A minibinder against a RidA family protein

The starting design was a helical minibinder of 73 residues that laid its third and fourth helices against a RidA family protein from Gammaproteobacteria.

Target sequence: MTAAAQDQVFWFDHTRPLFEPLGCVDARRRGRWVFVSAQAGIDVQLVALDGLAMQADRAFSQLKAAYAAVGGDSSAVCQLTVYVNTGLLEAPLTEASDVIFGSWKSNFPGSPATGALVGAQMFGIPRLLLEIQCIGRALGG

Starting sequence: SDREEFKRLAAENPEFMEKIAKVPDQYARELFEFLVILFKALKKKNGGDAKKAAKQTLKLGIEMLSSYLKSQQ

In silico complex, binder last:
Amino acid sequence: MTAAAQDQVFWFDHTRPLFEPLGCVDARRRGRWVFVSAQAGIDVQLVALDGLAMQADRAFSQLKAAYAAVGGDSSAVCQLTVYVNTGLLEAPLTEASDVIFGSWKSNFPGSPATGALVGAQMFGIPRLLLEIQCIGRALGG
Amino acid sequence: SDREEFKRLAAENPEFMEKIAKVPDQYARELFEFLVILFKALKKKNGGDAKKAAKQTLKLGIEMLSSYLKSQQ
Repeated sequence: MTAAAQDQVFWFDHTRPLFEPLGCVDARRRGRWVFVSAQAGIDVQLVALDGLAMQADRAFSQLKAAYAAVGGDSSAVCQLTVYVNTGLLEAPLTEASDVIFGSWKSNFPGSPATGALVGAQMFGIPRLLLEIQCIGRALGG
Repeated sequence: SDREEFKRLAAENPEFMEKIAKVPDQYARELFEFLVILFKALKKKNGGDAKKAAKQTLKLGIEMLSSYLKSQQ
């Protein structure tokens, strides 16, 4: 593995106009560590998908794609943090957590990570119900 | 303030004003606050040029509004 392969940055095309002016990237690899900025359940037109389940699945899918884009294997994720927009939720938090953890297990089977589910007031693209960030190791090379 | 400066510049853009009037009030409020954040960042990046920053911000805002409105059809 070269030194260049150990320090990479990545933007999705659809989020780069938002992240780059703010000084943020979607993912960064520093050595054997991968960092992924919070991903949201939006389409490539920057429109939030309908409902928590679809947003969660989309956010996890984007998280895995960003992780891979900097040369990581997302099975090596160490920590996930889920931010939930409690001001916009229409269901009880216990129901919302079941949906979120269901999507978590589906997207990261057999690779337990530390994590948190945090209620927050979020700013950003309208109708966002959650965002998911992670830190992990890069496996392979 | 940067918020009031952006509000004035946004009000001068007929395409933006037409589209934002078509979305629910809550959607408009959330989008506006997001665009203010982007405007502030772009204004710094453009050396304080508020008109250039607003043009860039409003272009994105119009694209986002157009996409949202299309998704509601």

On the binder's third helix, Tyr27, Glu30 and Leu31 gathered around Pro126 in a target loop, while Phe34, Leu38, Ala41 and Leu42 covered a helical patch at target Leu18 and Pro21. The fourth helix ran along the target loop from Gln45 to Val47. All structures and changes in binding described here were computed, not measured.

The first trial put lysine in place of Glu63, a fourth-helix residue with no lasting target contact. The replacement merited a look, because it improved predicted binding. Lys63 made no steady contact either, so the contacts did not explain the gain. This variant became the reference, the best design so far and the base for further trials.

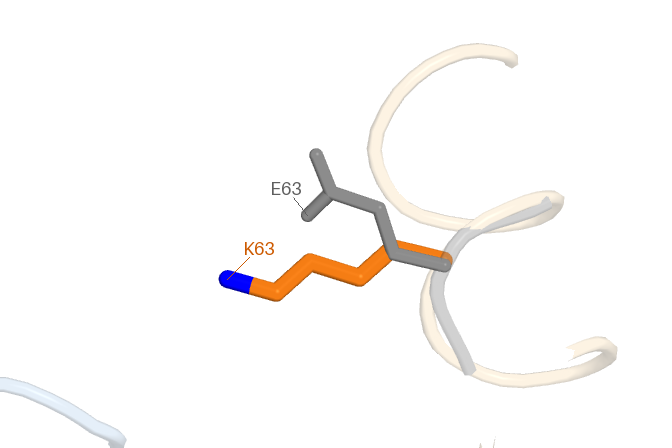
Lysine (orange) in place of Glu63 (gray), with no target residue, elsewhere blue, near enough to draw. Each close-up shows one of several predicted models, with close polar atoms joined by dashes; the text follows the consensus of the predictions, so the two can differ.

The next trial combined serine in place of Glu30 with asparagine in place of Leu60. Glu30 had touched target Pro126 and hydrogen-bonded to the Arg127 backbone, while Leu60 had touched target Leu18. With these replacements, the complex was predicted to form far less readily. No reliable pose emerged, and neither change could be blamed alone.

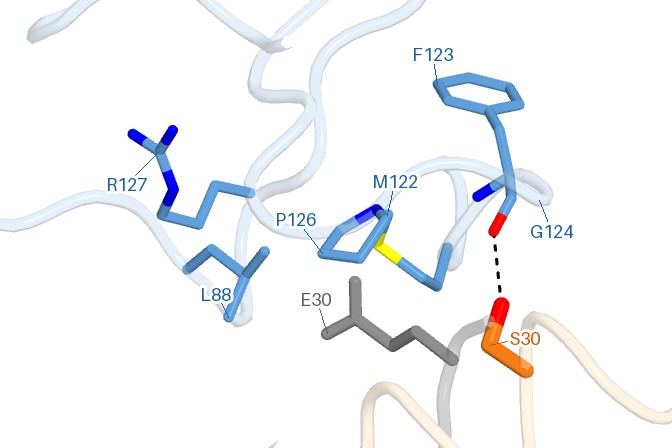
Serine in place of Glu30, near target Phe123, Pro126 and Arg127.

Proline in place of Glu30 came with leucine in place of Ala41, which had touched target Pro21 and Leu22. The expectation was that the pair weakened binding. Pro30 made a backbone hydrogen bond with target Gly124, Leu41 kept only Leu22, and the fourth helix's contacts shifted. Proline may have distorted the third helix, though its effect was not isolated.

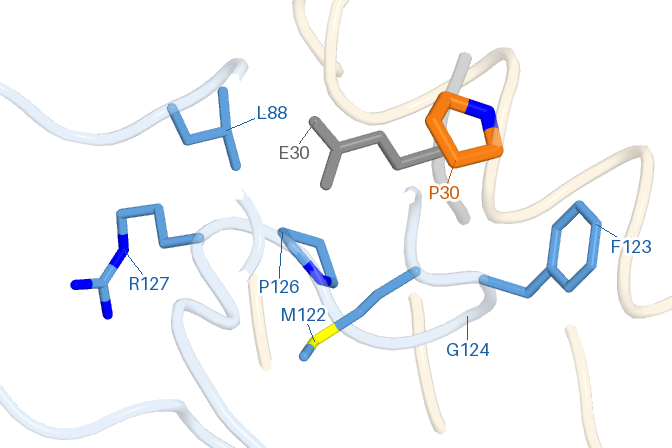
Proline in place of Glu30, near target Gly124, Pro126 and Arg127.

Glycine went in place of Ser67, which had hydrogen-bonded to target Gln45. As far as predicted binding went, this was beneficial. Gly67 only grazed target Gln45 and Val47, binder Lys63 settled against Gln45, and Glu30 lost its bond to the target backbone. Removing the side chain perhaps let the helix sit more comfortably against the loop. Gly67 joined the reference.

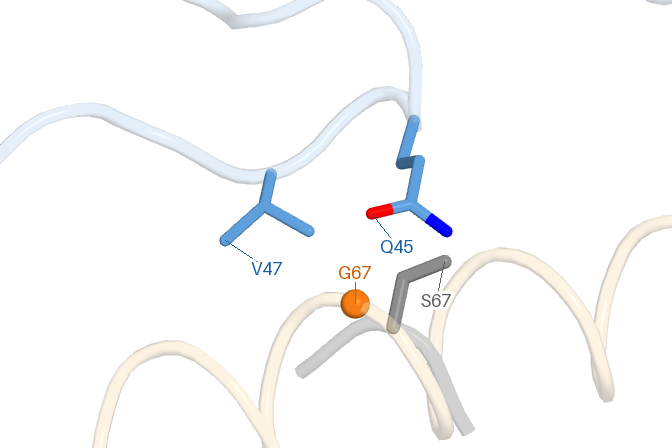
Glycine in place of Ser67, beside target Gln45 and Val47.

Arginine was tried in place of Leu38, which had rested on target Pro21. It was of interest because it impaired modelled binding. Arg38 touched target Leu18 and hydrogen-bonded to its backbone, but binder Ile37 and Leu60 let go of target Phe123 and Leu46, respectively. A long, charged side chain probably suited this nonpolar patch poorly.

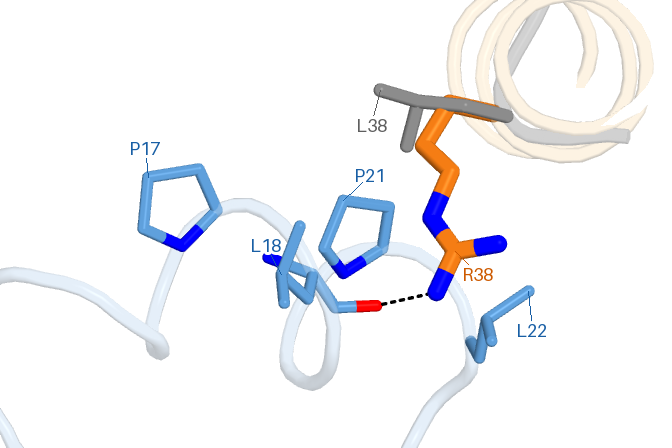
Arginine in place of Leu38, near target Leu18 and Pro21.

Alanine in place of Tyr27, which had lain against target Pro126 and Arg127, accompanied tryptophan in place of Leu38, over target Pro21. So altered, the binder was expected to form its complex far less readily. Ala27 kept only Pro126. Trp38 spread over target Leu18, Pro21 and Leu22 and bonded to the backbone there, but binder Glu30 and Leu31 lost Pro126, and Phe34 lost Leu18. Added bulk at one end and a missing ring at the other may have unseated the helix.

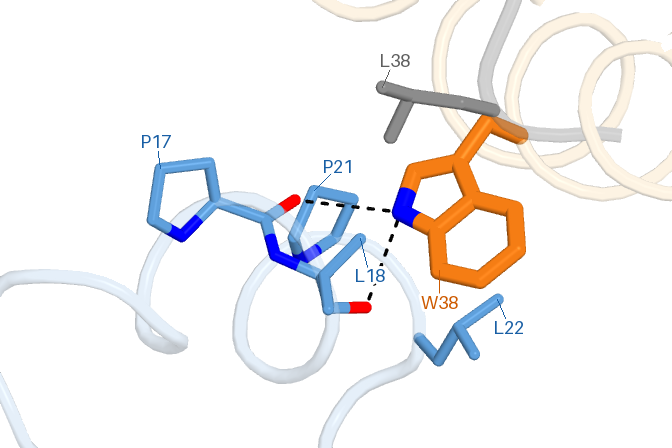
Tryptophan in place of Leu38, near target Pro17, Leu18, Pro21 and Leu22.

Another trial put arginine in place of Leu42, which had touched target Pro21, and glutamine in place of Lys63, which had touched target Gln45. The computed guess was that binding stayed about the same, and neither was kept. Arg42 held Pro21 and hydrogen-bonded to the target's Pro17 backbone, while Gln63 only brushed target Val44 and Gln45. A gain and a loss may have cancelled.

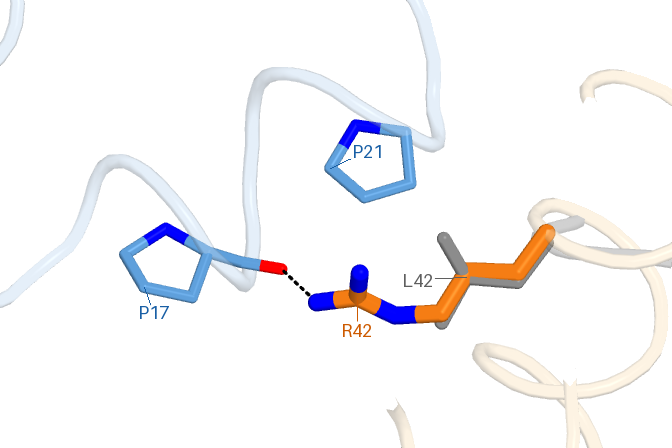
Arginine in place of Leu42, beside target Pro17 and Pro21.

Glutamine went in place of Tyr27, the neighbor of target Pro126 and Arg127. For predicted binding, this was highly detrimental. Gln27 touched Pro126 and hydrogen-bonded to the Arg127 backbone, but binder Glu30 and Leu31 slid from Pro126 to nearby target residues. A hydrogen bond apparently could not substitute for the broad aromatic ring.

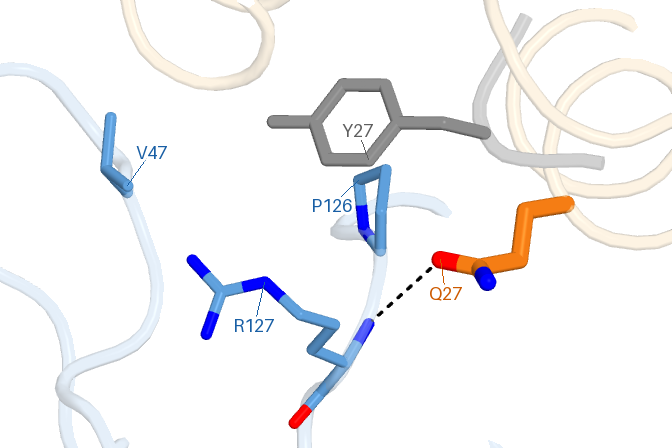
Glutamine in place of Tyr27, near target Val47, Pro126 and Arg127.

Asparagine was tried in place of Glu30, which still leaned on target Pro126. The change deserved attention because it greatly impaired predicted binding. No trustworthy pose remained to explain the loss, but this lone replacement suggested that glutamate's length, charge or helix preference mattered.

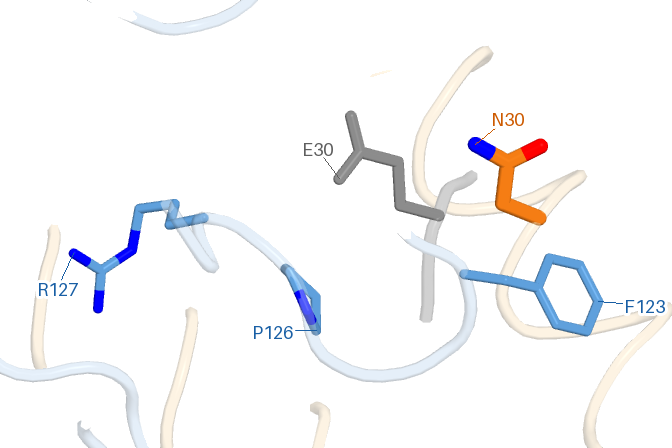
Asparagine in place of Glu30, near target Phe123, Pro126 and Arg127.

Arginine then went in place of both Ala41 and Lys63, which had touched target Pro21 and Gln45, respectively. With both present, the modelled complex formed less readily. Arg41 moved to target Leu22, and Arg63 hydrogen-bonded to target Gln45 and the Val44 backbone. Like leucine earlier, the larger residue at 41 left Pro21, hinting at limited room, though neither was tested alone.

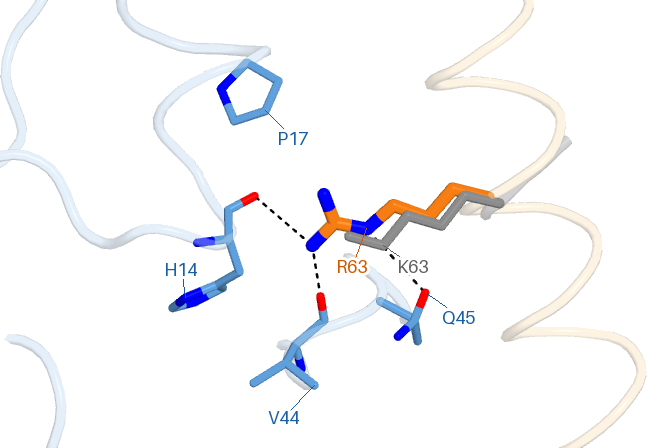
Arginine in place of Lys63, near target Val44 and Gln45.

Tryptophan was put in place of Leu31, which had touched target Pro126. The prediction was that it weakened binding greatly. Trp31 still met Pro126, but binder Glu30 lost that contact, and Leu60 and Tyr68 lost target Leu46 and Val47, respectively. The large ring probably displaced both helices.

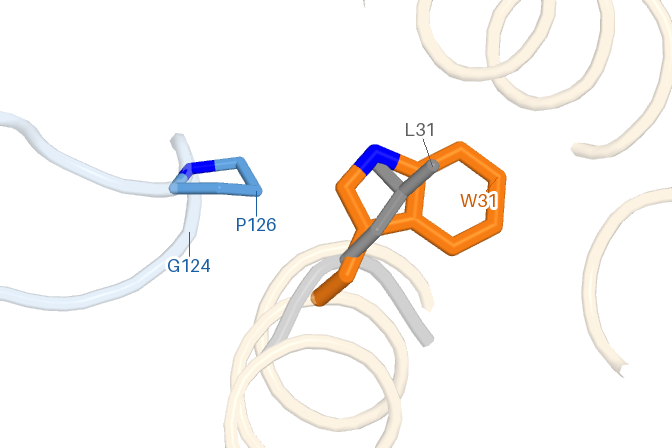
Tryptophan in place of Leu31, beside target Gly124 and Pro126.

Glutamate went in place of Asp2, a first-helix residue with no regular target contact. As far as computed binding went, this was essentially neutral, and it was not kept. Glu2 also stayed out of the interface, which likely explained the result.

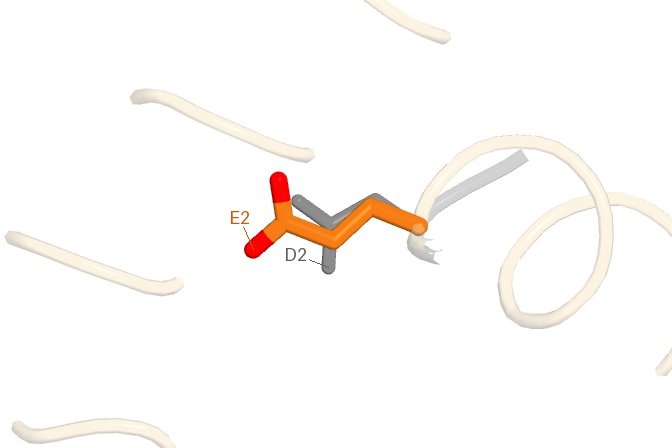
Glutamate in place of Asp2, with no target residue close enough to draw.

Aspartate in place of Glu30, at target Pro126, was paired with phenylalanine in place of Leu38, at target Pro21. The pair was worth noting because it impaired predicted binding. Asp30 kept Pro126, Phe38 traded Pro21 for target Leu18 and Leu22, and binder Leu60 lost target Leu46. Either the shorter acid or the larger ring could have been responsible.

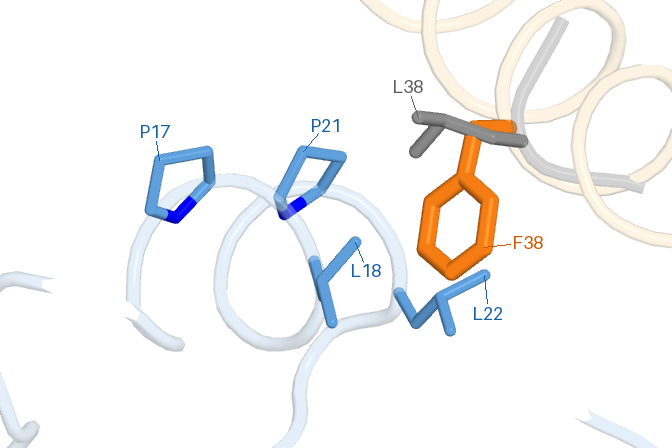
Phenylalanine in place of Leu38, near target Leu18, Pro21 and Leu22.

Aspartate in place of Gln26, which had no steady partner, came with leucine in place of Phe34, which had touched target Leu18, Gly124 and Ile125. With these replacements, the complex was predicted to form far more readily. Asp26 made a salt bridge with target Arg127, and Leu34 kept the phenylalanine's partners. Binder Lys45 reached target Pro21, while Leu31 and Tyr68 lost target Pro126 and Arg127, respectively. Charge pairing, an easier fit for the smaller side chain, or both may have helped. Both replacements entered the reference.

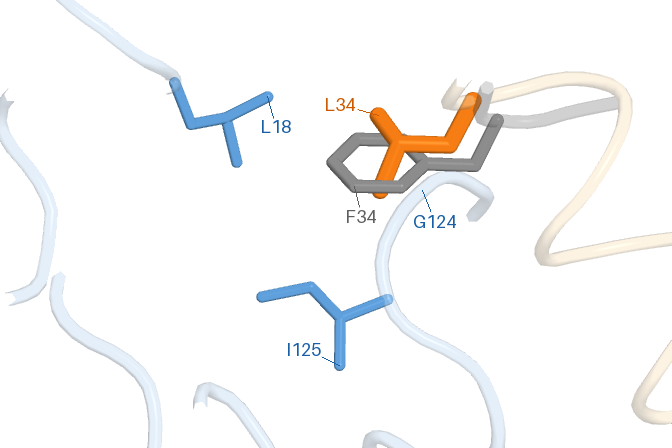
Leucine in place of Phe34, beside target Leu18, Gly124 and Ile125.

Glutamate was then tried in place of Asp26, the partner of target Arg127. The expectation was that it left binding about unchanged, and Asp26 stayed. Glu26 held no steady contact, while binder Tyr68 regained Arg127. The salt bridge itself therefore seemed dispensable, although a nearby negative charge might still have counted.

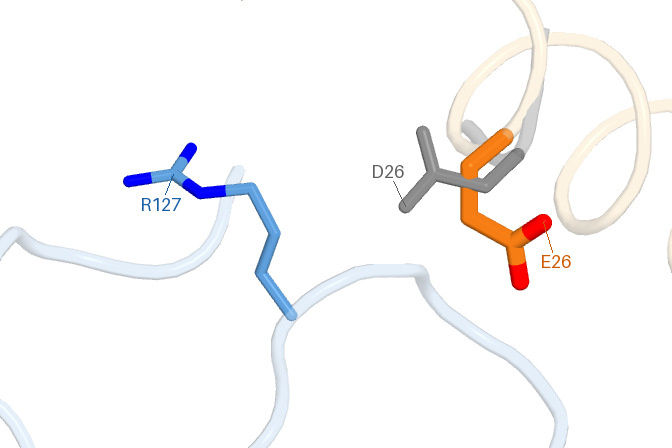
Glutamate in place of Asp26, near target Arg127.

Leucine went in place of Tyr27 and isoleucine in place of Glu30. Both old residues had touched target Pro126, and the tyrosine also Arg127. For modelled binding, the pair was strongly detrimental. The new residues kept those partners and Ile30 added target Gly124, but the Asp26 salt bridge broke, and binder Leu34 and Lys45 lost target Ile125 and Pro21, respectively. Nonpolar contact alone was apparently not enough to position the helix.

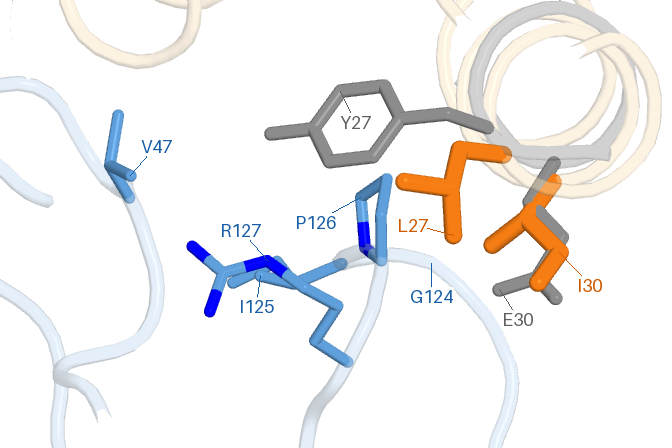
Leucine in place of Tyr27 and isoleucine in place of Glu30, near target Gly124, Ile125, Pro126 and Arg127.

Arginine was put in place of Tyr27, against target Pro126 and Arg127. It merited a look, because it greatly impaired predicted binding. Arg27 kept only Pro126, and binder Asp26, Leu34 and Lys45 lost the same contacts as in the preceding trial. The missing ring was again the likely cause, perhaps compounded by repulsion from target Arg127.

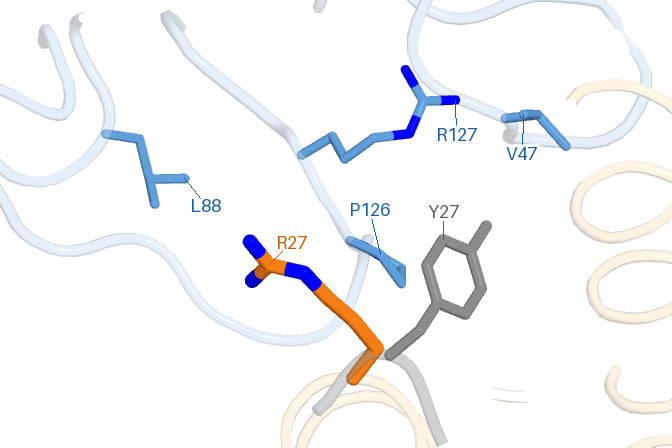
Arginine in place of Tyr27, near target Pro126 and Arg127.

The best design overall carried Asp26, Leu34, Lys63 and Gly67. It was predicted to bind far better than the start, and its interface was modelled with confidence.

Final sequence: SDREEFKRLAAENPEFMEKIAKVPDDYARELFELLVILFKALKKKNGGDAKKAAKQTLKLGIKMLSGYLKSQQ

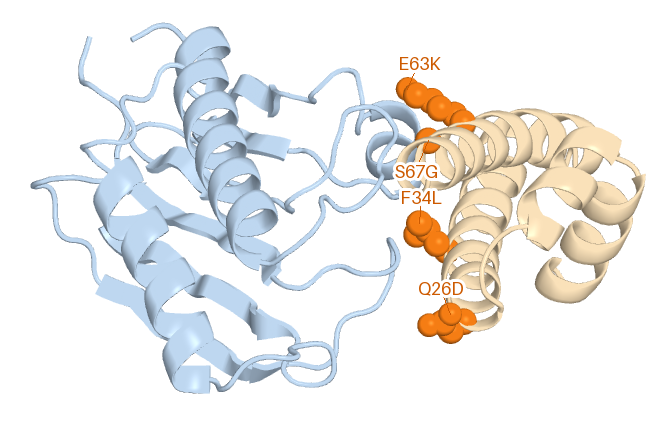
The final complex, with the target pale blue, the binder pale orange and side chains that differ from the start as orange spheres.

The predictions favored a binder that met target Pro126 and Arg127 with an aromatic tyrosine at 27 and a glutamate at 30; every variant that altered either fared worse. They favored moderately sized nonpolar side chains over target Leu18 and Pro21, with leucine at binder positions 34, 38 and 60 and probably a small residue at 41, although the gain with Leu34 was never separated from that of an acid at 26. Beside target Gln45, they preferred lysine at 63 and glycine at 67, while binder Met64 and Tyr68 covered target Leu46 and Val47. They disfavored tryptophan at 31, arginine at 38 and possibly large rings there too, and new hydrogen bonds did not make up for disturbed packing around target Pro126.